The target is a NUDIX hydrolase superfamily protein from Bacillota.

Target sequence: MIEIIKNKNNLSELEINNIVTRVKALIINSNNQILLGHSYCEYQFPGGHVENNEEFADALKRELKEETGLTYNVDNITPFVLLKRYYKEYPTKNENTKIIIYYYIIKSDEIPNLSNTNLTDEEKDGNFKLRYVPLDIVEDVLKENIESCGDAQGIAEEMLEVLKIYFQNV

Starting nanobody, numbered sequentially along its chain: EVQLVESGGGLVQPGRSLTLSCAASGFTLGYYLMGWYRQAPGKQRELVAAIFNGGTNYADSVKGRFTISRDNAKNSIYLQMNSLRPEDTALYYCAASIYVNYDFEYWGQGTQVTVSS

Computed backbone of the complex, before any changes:
């Protein structure tokens, strides 16, 4: 498992008072295509927040079900990338936040089923959609998206970094 | 420009079969979710069948009777309709999306299927 650390303000662990954990999946079919979410002009890997007392595999299964309508097999999966991002005084002035993201690889040929999804209000407002993108063009698709829509939250740059690790190590 | 052109509709008796075709131009069909929708008079348009790569989905009302298929060489999809019923009477539309969430951007003009005793 490769670890990425982003700590611009050099925060110590003792300075952290808010921890957010997320799980995300690179879902790849047998045609070498990757499933990406799209909303608010931004692509994302499918996934989301780990709830209190929730195992990571269960969180991943739940989030993927909510977004795709599918129940993916998450038995015996292990993350291939761990990303830690440290934010000073975010989202509020009284909070120093550590965001931890675990990235998993899932192989599946199933097509998303919208009748079984449960999108959040934010996903509905952003017109959340799913796209299978060929792996051999996915980096170009993300770079073009940055040029046309920006990357204010750094999500597309993060995805490009994770994809580079995927292409080099998996 | 993207175009979808349906054909093969007509008047058929109940219990008979019909094949619809949709020819696509302006894009490579293999990257798209393709679907058949139908709209009966006074009703909402409803999904009949969809295909992406080797995966298919069907409305419950047509499972076991209808089959969607794809021919990449002809850049076309088909809907084989067997055991037709009067309630299958509708205007049938071909649809395409780069997204796989059934939010289709491109539509044909439709082909009429009438099942009458």
């Amino acid at each position: 498992m490769i670890e990425i650390i982003k700590n611009k303000n050099n925060l110590s662990e003792l300075e952290i008072n808010n921890i957010v954990t997320r799980v995300k999946a690179l879902i790849i079919n047998s045609n070498n295509q990757i499933l990406l979410g799209h909303s608010y002009c931004e692509y994302q890997f499918p996934g989301g927040h780990v709830e209190n007392n929730e195992e990571f595999a269960d969180a991943l299964k739940r989030e993927l079900k909510e977004e795709t309508g599918l129940t993916y097999n998450v038995d015996n999966i292990t993350p291939f990338v761990l990303l830690k991002r440290y934010y000073k005084e975010y989202p509020t002035k009284n909070e120093n936040t550590k965001i931890i993201i675990y990235y998993y690889i899932i192989k599946s040929d199933e097509i998303p089923n919208l009748s079984n999804t449960n999108l959040t209000d934010e996903e509905k407002d952003g017109n959340f959609k799913l796209r299978y993108v060929p792996l051999d063009i996915v980096e170009d698709v993300l770079k073009e998206n940055i040029e046309s829509c920006g990357d204010a939250q750094g999500i597309a740059e993060e995805m490009l970094e994770v994809l580079k690790i995927y292409f080099q190590n998996v | 420009e993207v175009q979808l052109v349906e054909s093969g509709g007509g008047l058929v008796q109940p219990g008979r079969s019909l094949t619809l075709s949709c020819a696509a131009s302006g894009f490579t069909l293999g990257y798209y979710l393709m679907g058949w929708y139908r709209q009966a008079p006074g009703k909402q348009r409803e999904l009949v069948a969809a295909i992406f790569n080797g995966g298919t989905n069907y409305a419950d009302s047509v499972k076991g009777r209808f089959t969607i298929s794809r021919d990449n060489a002809k850049n076309s999809i088909y809907l084989q309709m067997n055991s037709l019923r009067p309630e299958d009477t509708a205007l049938y539309y071909c649809a395409a999306s780069i997204y796989v969430n059934y939010d289709f951007e491109y539509w044909g003009q439709g082909t009429q299927v009438t099942v009458s005793s």

Every structure and binding effect described here is computed, and none is measured.

Q: The binder's N53, in CDR2, hydrogen-bonds to target N31 and Q33, while its Y102, in CDR3, grazes target I111, P112 and L114. What do N53->G and Y102->P do together?

A: This design scores far below the starting nanobody, which remains the working design. No reliable binding pose emerges. Glycine gives up the side-chain hydrogen bonds and proline constrains the CDR3 backbone, but their effects cannot be separated here.

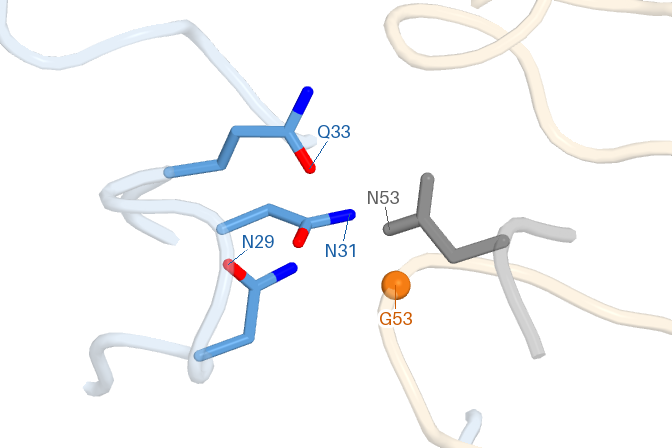
Binder N53->G, with the old side chain in gray, the new residue in orange, and target N29, N31 and Q33 in blue. Throughout, dashed lines are the polar contacts of just the one model drawn; the discussion ignores those that don't recur across predictions.

Q: Binder F52, in CDR2, rests against target I111 and Y132. How does F52->I fare?

A: It is predicted to weaken binding, and the binder's placement becomes uncertain. Isoleucine is still hydrophobic, but its branched shape may fit this patch less well than a flat ring.

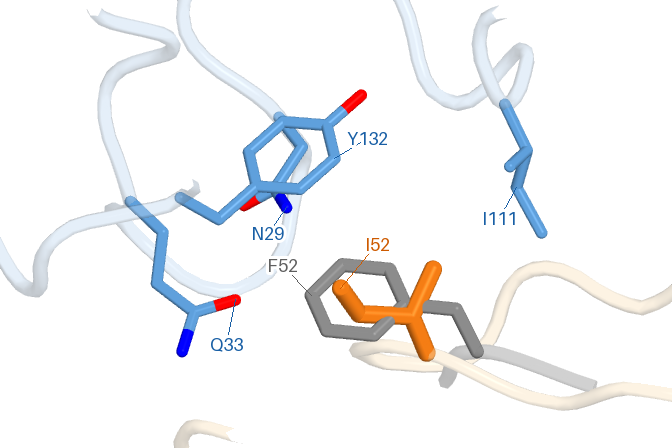
Binder F52->I beside target N29, Q33, I111 and Y132.

Q: In CDR3, binder Y99 lies along the target strand formed by K129, L130 and R131. What happens with Y99->R?

A: The design ranks far worse, with no dependable pose. A likely reason is that arginine removes an aromatic face and brings positive charge beside the target's own lysine and arginine.

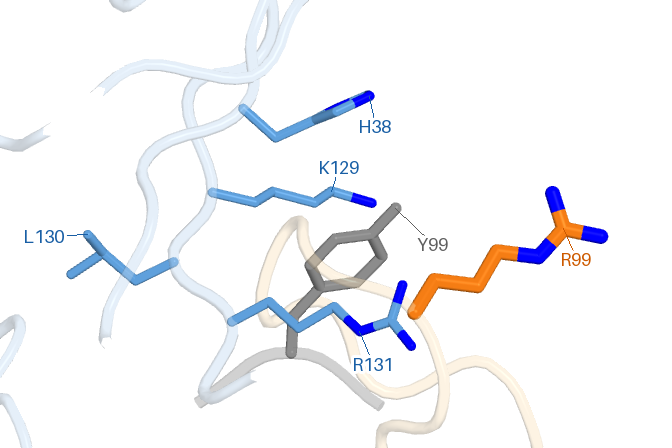
Binder Y99->R, laid onto the earlier design's pose, with target H38, K129, L130 and R131.

Q: Binder F52 contacts target I111 and Y132, and binder N101, in CDR3, contacts target L114 and K129. What about F52->L with N101->D?

A: The pair is expected to reduce affinity sharply, and the modelled complex is too uncertain to read. One mutation removes a ring and the other puts a charge near a target leucine. Either or both could be costly.

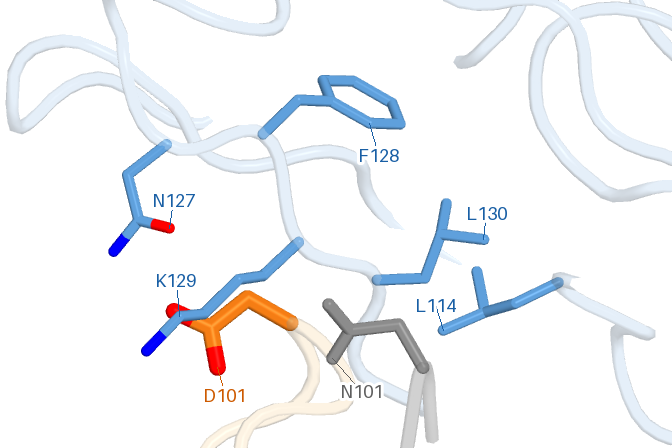
Binder N101->D, laid onto the earlier design's pose, with target L114, N127, F128, K129 and L130.

Q: What does F52->W do, enlarging the binder ring that meets target I111 and Y132?

A: It scores below the working design and yields no trustworthy pose. Being aromatic is apparently not enough at this position, where the larger indole may lack room.

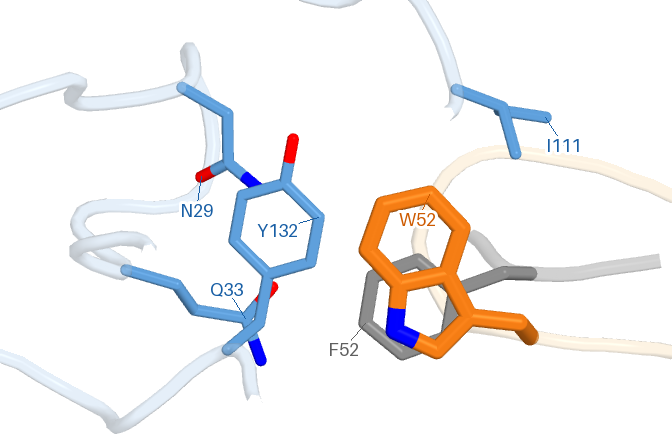
Binder F52->W near target N29, Q33, I111 and Y132.

Q: Binder Y31, in CDR1, leans on target P134. Binder V100, in CDR3, nestles among target P112, L130 and Y132, and its backbone hydrogen-bonds to that of L130. How do Y31->N and V100->W perform?

A: Together they are predicted to diminish binding, leaving the pose unresolved. Tryptophan may overfill the valine's space and disturb the backbone pairing, though this design does not isolate it.

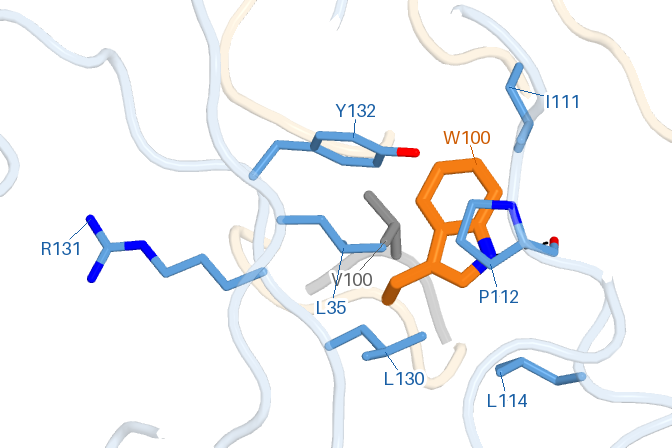
Binder V100->W among target L35, I111, P112, L114, L130, R131 and Y132.

Q: Binder N53 hydrogen-bonds to target N31 and Q33, and binder N101 sits against target L114 and K129. What follows from N53->P and N101->P?

A: The design ranks much worse and cannot be placed reliably on the target. Proline restricts backbone angles and has no amide hydrogen to donate, so it could distort either loop.

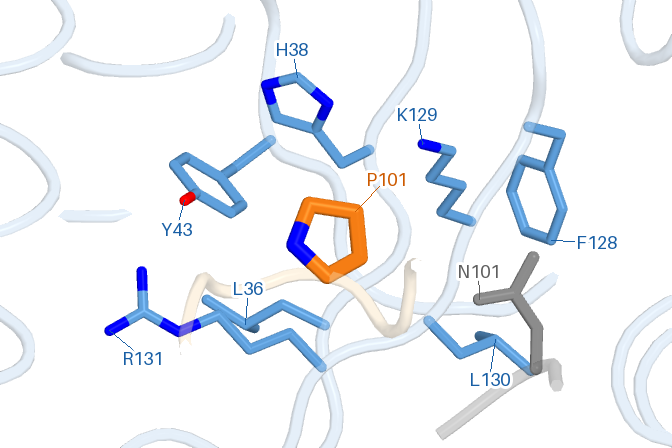
Binder N101->P, laid onto the earlier design's pose, with nearby target residues including K129, L130 and R131.

Q: What if N53->R alone replaces the binder's hydrogen-bonding partner for target N31 and Q33?

A: Binding is predicted to weaken greatly. There is no credible pose to inspect, but a long, charged side chain may be hard to accommodate at this CDR2 position.

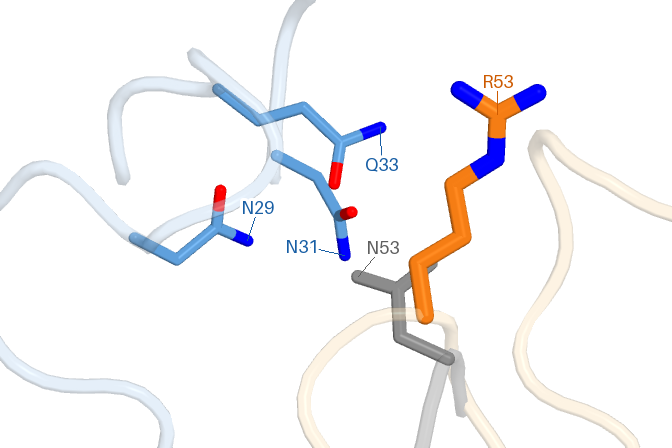
Binder N53->R beside target N29, N31 and Q33.

Q: Binder Y99 lines target K129, L130 and R131. What is the effect of Y99->W?

A: It is predicted to boost binding, and W99 enters the working design. Tryptophan keeps the strand contacts and also reaches target H38 and Y43. Its broader ring probably covers surface that tyrosine leaves open.

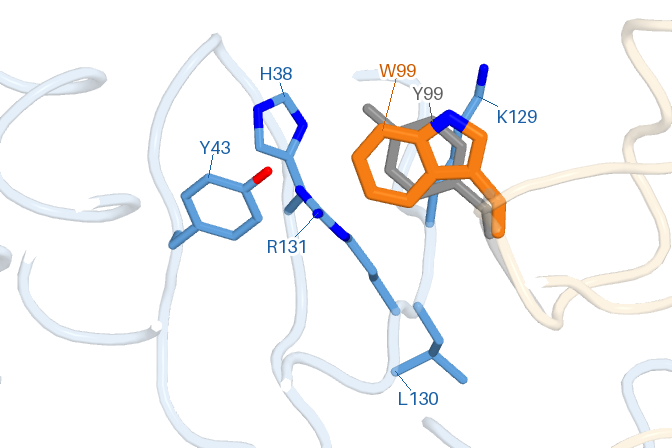
Binder Y99->W with target H38, Y43, K129, L130 and R131.

Q: Binder G54, in CDR2, has no consistent contact with the target. What does G54->A do?

A: The design ranks better, so A54 is carried forward. Alanine makes no steady contact either. Elsewhere, binder Y102 settles against target I111, and binder N53 loses its hydrogen bond to target N31. These contacts do not clearly explain the gain, though alanine may limit the loop's flexibility.

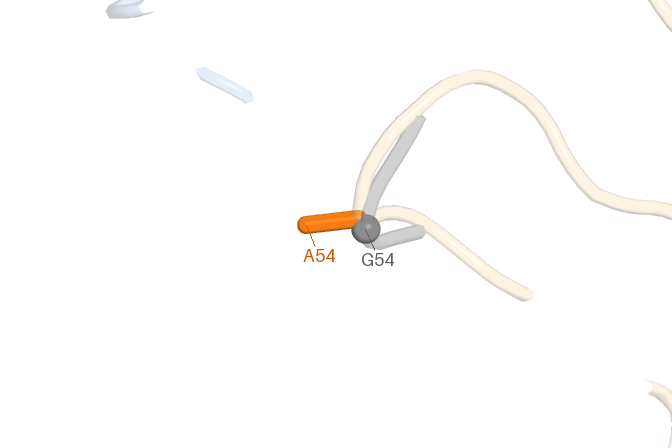
Binder G54->A, with no target residue close enough to be drawn.

Q: Binder Y31 rests on target P134, while binder N53 now touches target N31 and hydrogen-bonds to target Q33. What comes of Y31->N with N53->G?

A: The pair is expected to enhance affinity, and both mutations join the working design. The binder's new N31 hydrogen-bonds to target Q33, and G53 only brushes the target's N31. Binder A54 now meets target D109, while binder N101 loses a hydrogen bond to the target L130 backbone.

Plausibly, binder N31 takes over the bond to Q33 while glycine lets CDR2 settle closer. Both mutations appear in earlier losing designs, with other partners and in another background, so a pair's result is no verdict on each member.

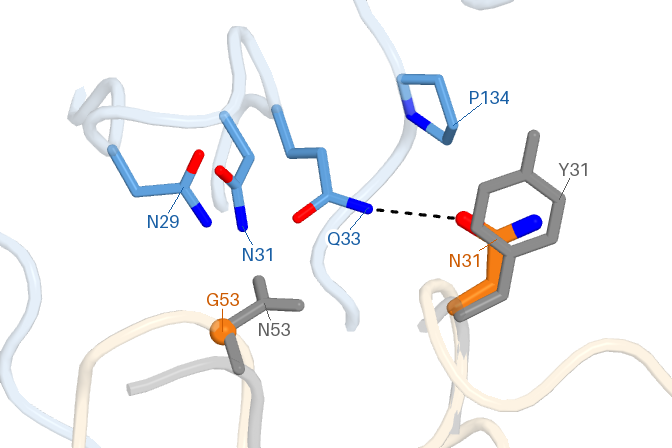
Binder Y31->N and N53->G with target N29, N31, Q33 and P134.

Q: Binder N101 lies against target L114 and K129. How does N101->Y compare?

A: It scores far below the working design. Tyrosine keeps those contacts, adds target L130 and hydrogen-bonds to the backbone of target E67, so the contacts alone do not account for the loss. The bulky ring may strain this part of CDR3.

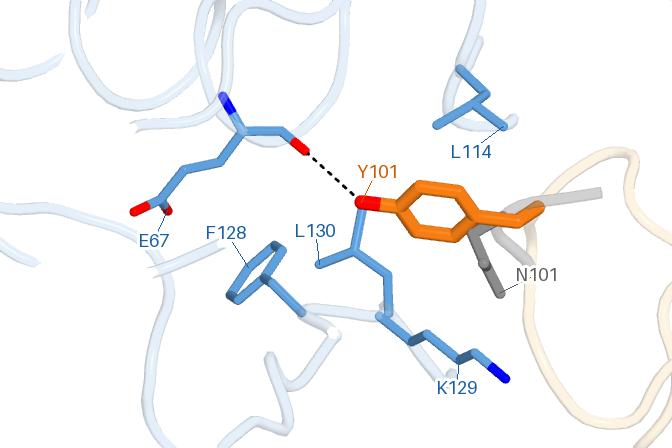
Binder N101->Y with target E67, L114, F128, K129 and L130.

Q: Binder Y102 sits against target I111. What happens with Y102->R?

A: The mutation is expected to reduce affinity substantially. Arginine contacts target K129 instead, and the pose shifts. Binder N101 gains contact with target L130 and a hydrogen bond to its backbone, but leaves target L114. Binder F52 parts from target Q33, and binder D103 loses its salt bridge to target K129. The tyrosine may help hold the binder's orientation on the hydrophobic loop around I111.

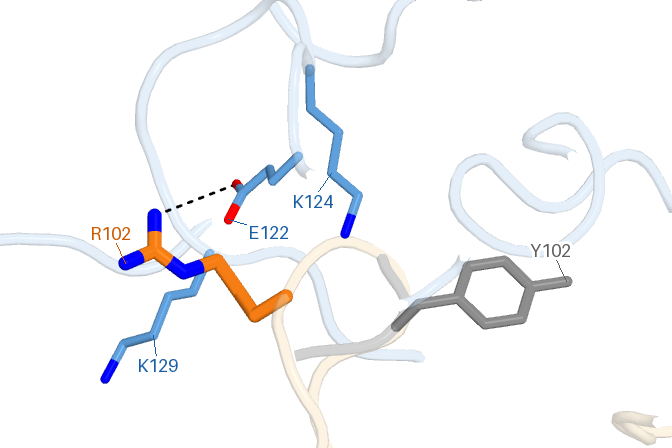
Binder Y102->R, with the old binder laid onto the new pose, near target E122, K124 and K129.

Q: What does N101->T do where the binder's asparagine meets target L114 and K129?

A: It is predicted to strengthen binding and becomes part of the working design. Threonine retains those contacts, touches target L130 and hydrogen-bonds to its backbone. Binder Y102 gains contact with target L114 and a hydrogen bond to the target P112 backbone, although binder D103 loses its salt bridge to target K129. With a hydroxyl and a methyl on a compact frame, threonine seems suited to a spot offering both backbone partners and leucines.

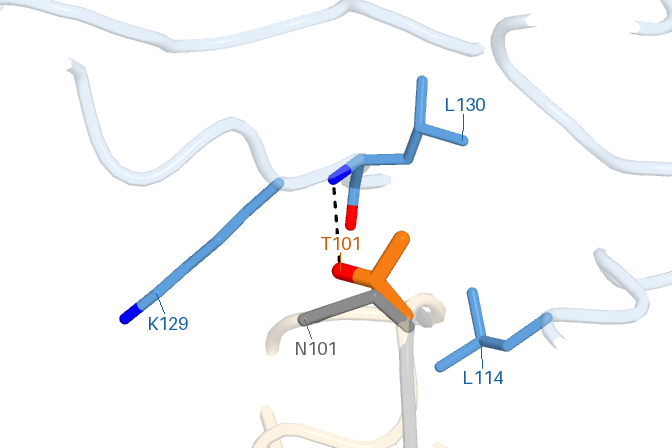
Binder N101->T with target L114, K129 and L130.

Q: Binder G30, in CDR1, hydrogen-bonds through its backbone to target Q33, and binder W99 spans target H38, Y43, K129, L130 and R131. What about G30->S with W99->Y?

A: This design ranks worse, and neither mutation is kept. Serine preserves the backbone bond, while tyrosine gives up H38 and Y43. That loss is the likelier cause, given the earlier result for Y99->W alone, though serine may contribute.

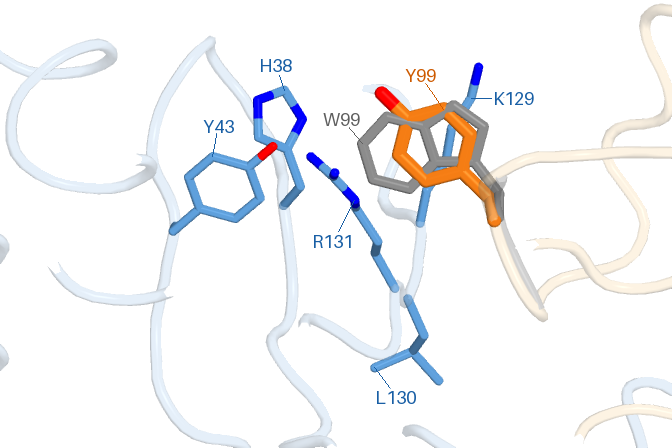
Binder W99->Y with target H38, Y43, K129, L130 and R131.

Q: Binder L33, in CDR1, makes only glancing contact with target I111. How does L33->Q fare?

A: It is predicted to diminish binding severely. Glutamine skims I111 much as leucine does, and binder N31 loses contact with target P134. Such small changes hardly explain the drop. Leucine may support the neighboring binder loops in a way a polar side chain cannot.

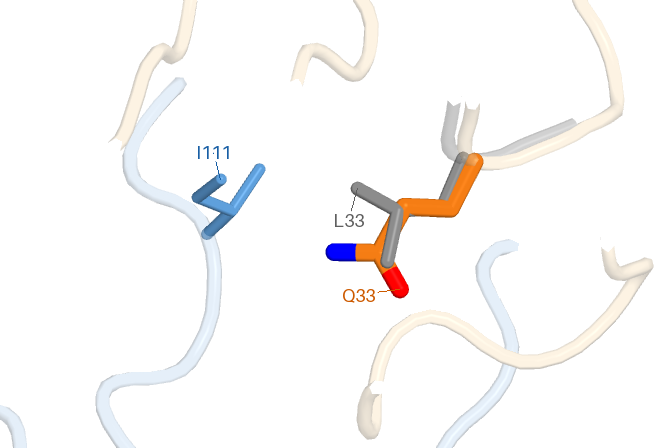
Binder L33->Q beside target I111.

Q: Binder F52 now contacts target Q33, I111 and Y132. What does F52->L do on its own?

A: It scores below the working design, so F52 stays. Leucine holds I111 and Y132 but loses Q33. Taken with isoleucine and tryptophan, this suggests that the site favors both the size and the flatness of phenylalanine.

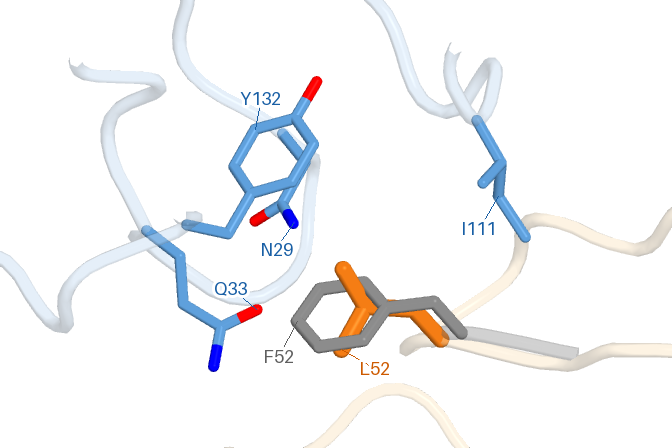
Binder F52->L with target N29, Q33, I111 and Y132.

Q: Binder A54 touches target D109. What is the effect of A54->R?

A: The design ranks about the same, and the working design keeps alanine. Arginine also touches D109, but no salt bridge appears. Water may screen the opposite charges, or the cost of ordering a long side chain may offset their attraction.

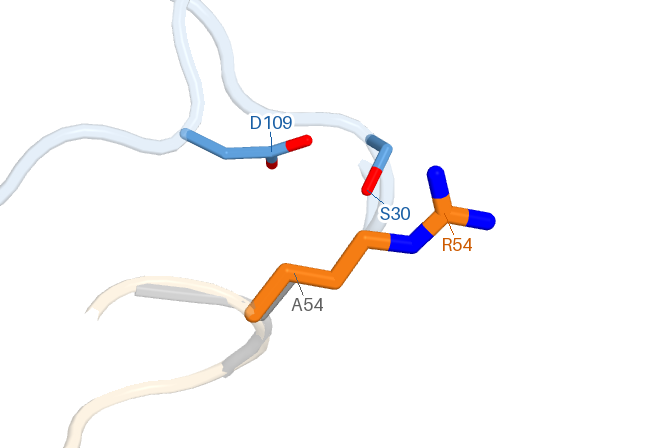
Binder A54->R near target S30 and D109.

The best design overall carries Y31->N, N53->G, G54->A, Y99->W and N101->T. It ranks far better than the starting nanobody, and its interface is predicted with confidence.

Final sequence: EVQLVESGGGLVQPGRSLTLSCAASGFTLGNYLMGWYRQAPGKQRELVAAIFGAGTNYADSVKGRFTISRDNAKNSIYLQMNSLRPEDTALYYCAASIWVTYDFEYWGQGTQVTVSS

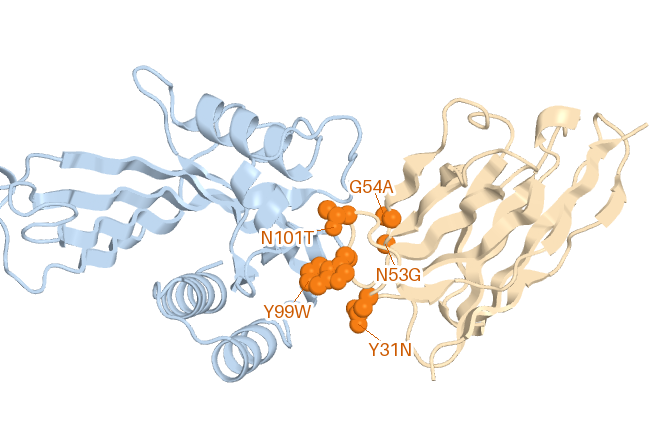
The whole final complex, with the target in pale blue, the binder in pale orange and side chains that differ from the start as orange spheres.

Against this target, the predictions favor a CDR3 fitted closely to the strand from K129 to R131. Binder position 99 does best with tryptophan, whose broad ring also reaches target H38 and Y43. Compact binder residues V100 and T101 hydrogen-bond to the target L130 backbone, flanked by I98 against target R131 and D103 against target K129. Binder Y102 ties into the target loop at P112 and L114, and binder N57 joins it at I111 and P112.

In the other binder loops, the predictions favor phenylalanine at 52, against target Q33, I111 and Y132, and leucine over glutamine at 33. Asparagine at 31 works in combination with glycine at 53, joining the binder's G30 backbone in hydrogen-bonding to target Q33. Binder position 54 prefers alanine to glycine and tolerates arginine.

The modelled results argue against arginine at binder positions 53, 99 and 102, tyrosine at 101, and aliphatic or larger replacements for F52. Prolines at 53, 101 and 102, tryptophan at 100 and aspartate at 101 also look risky, although each appears only alongside another mutation.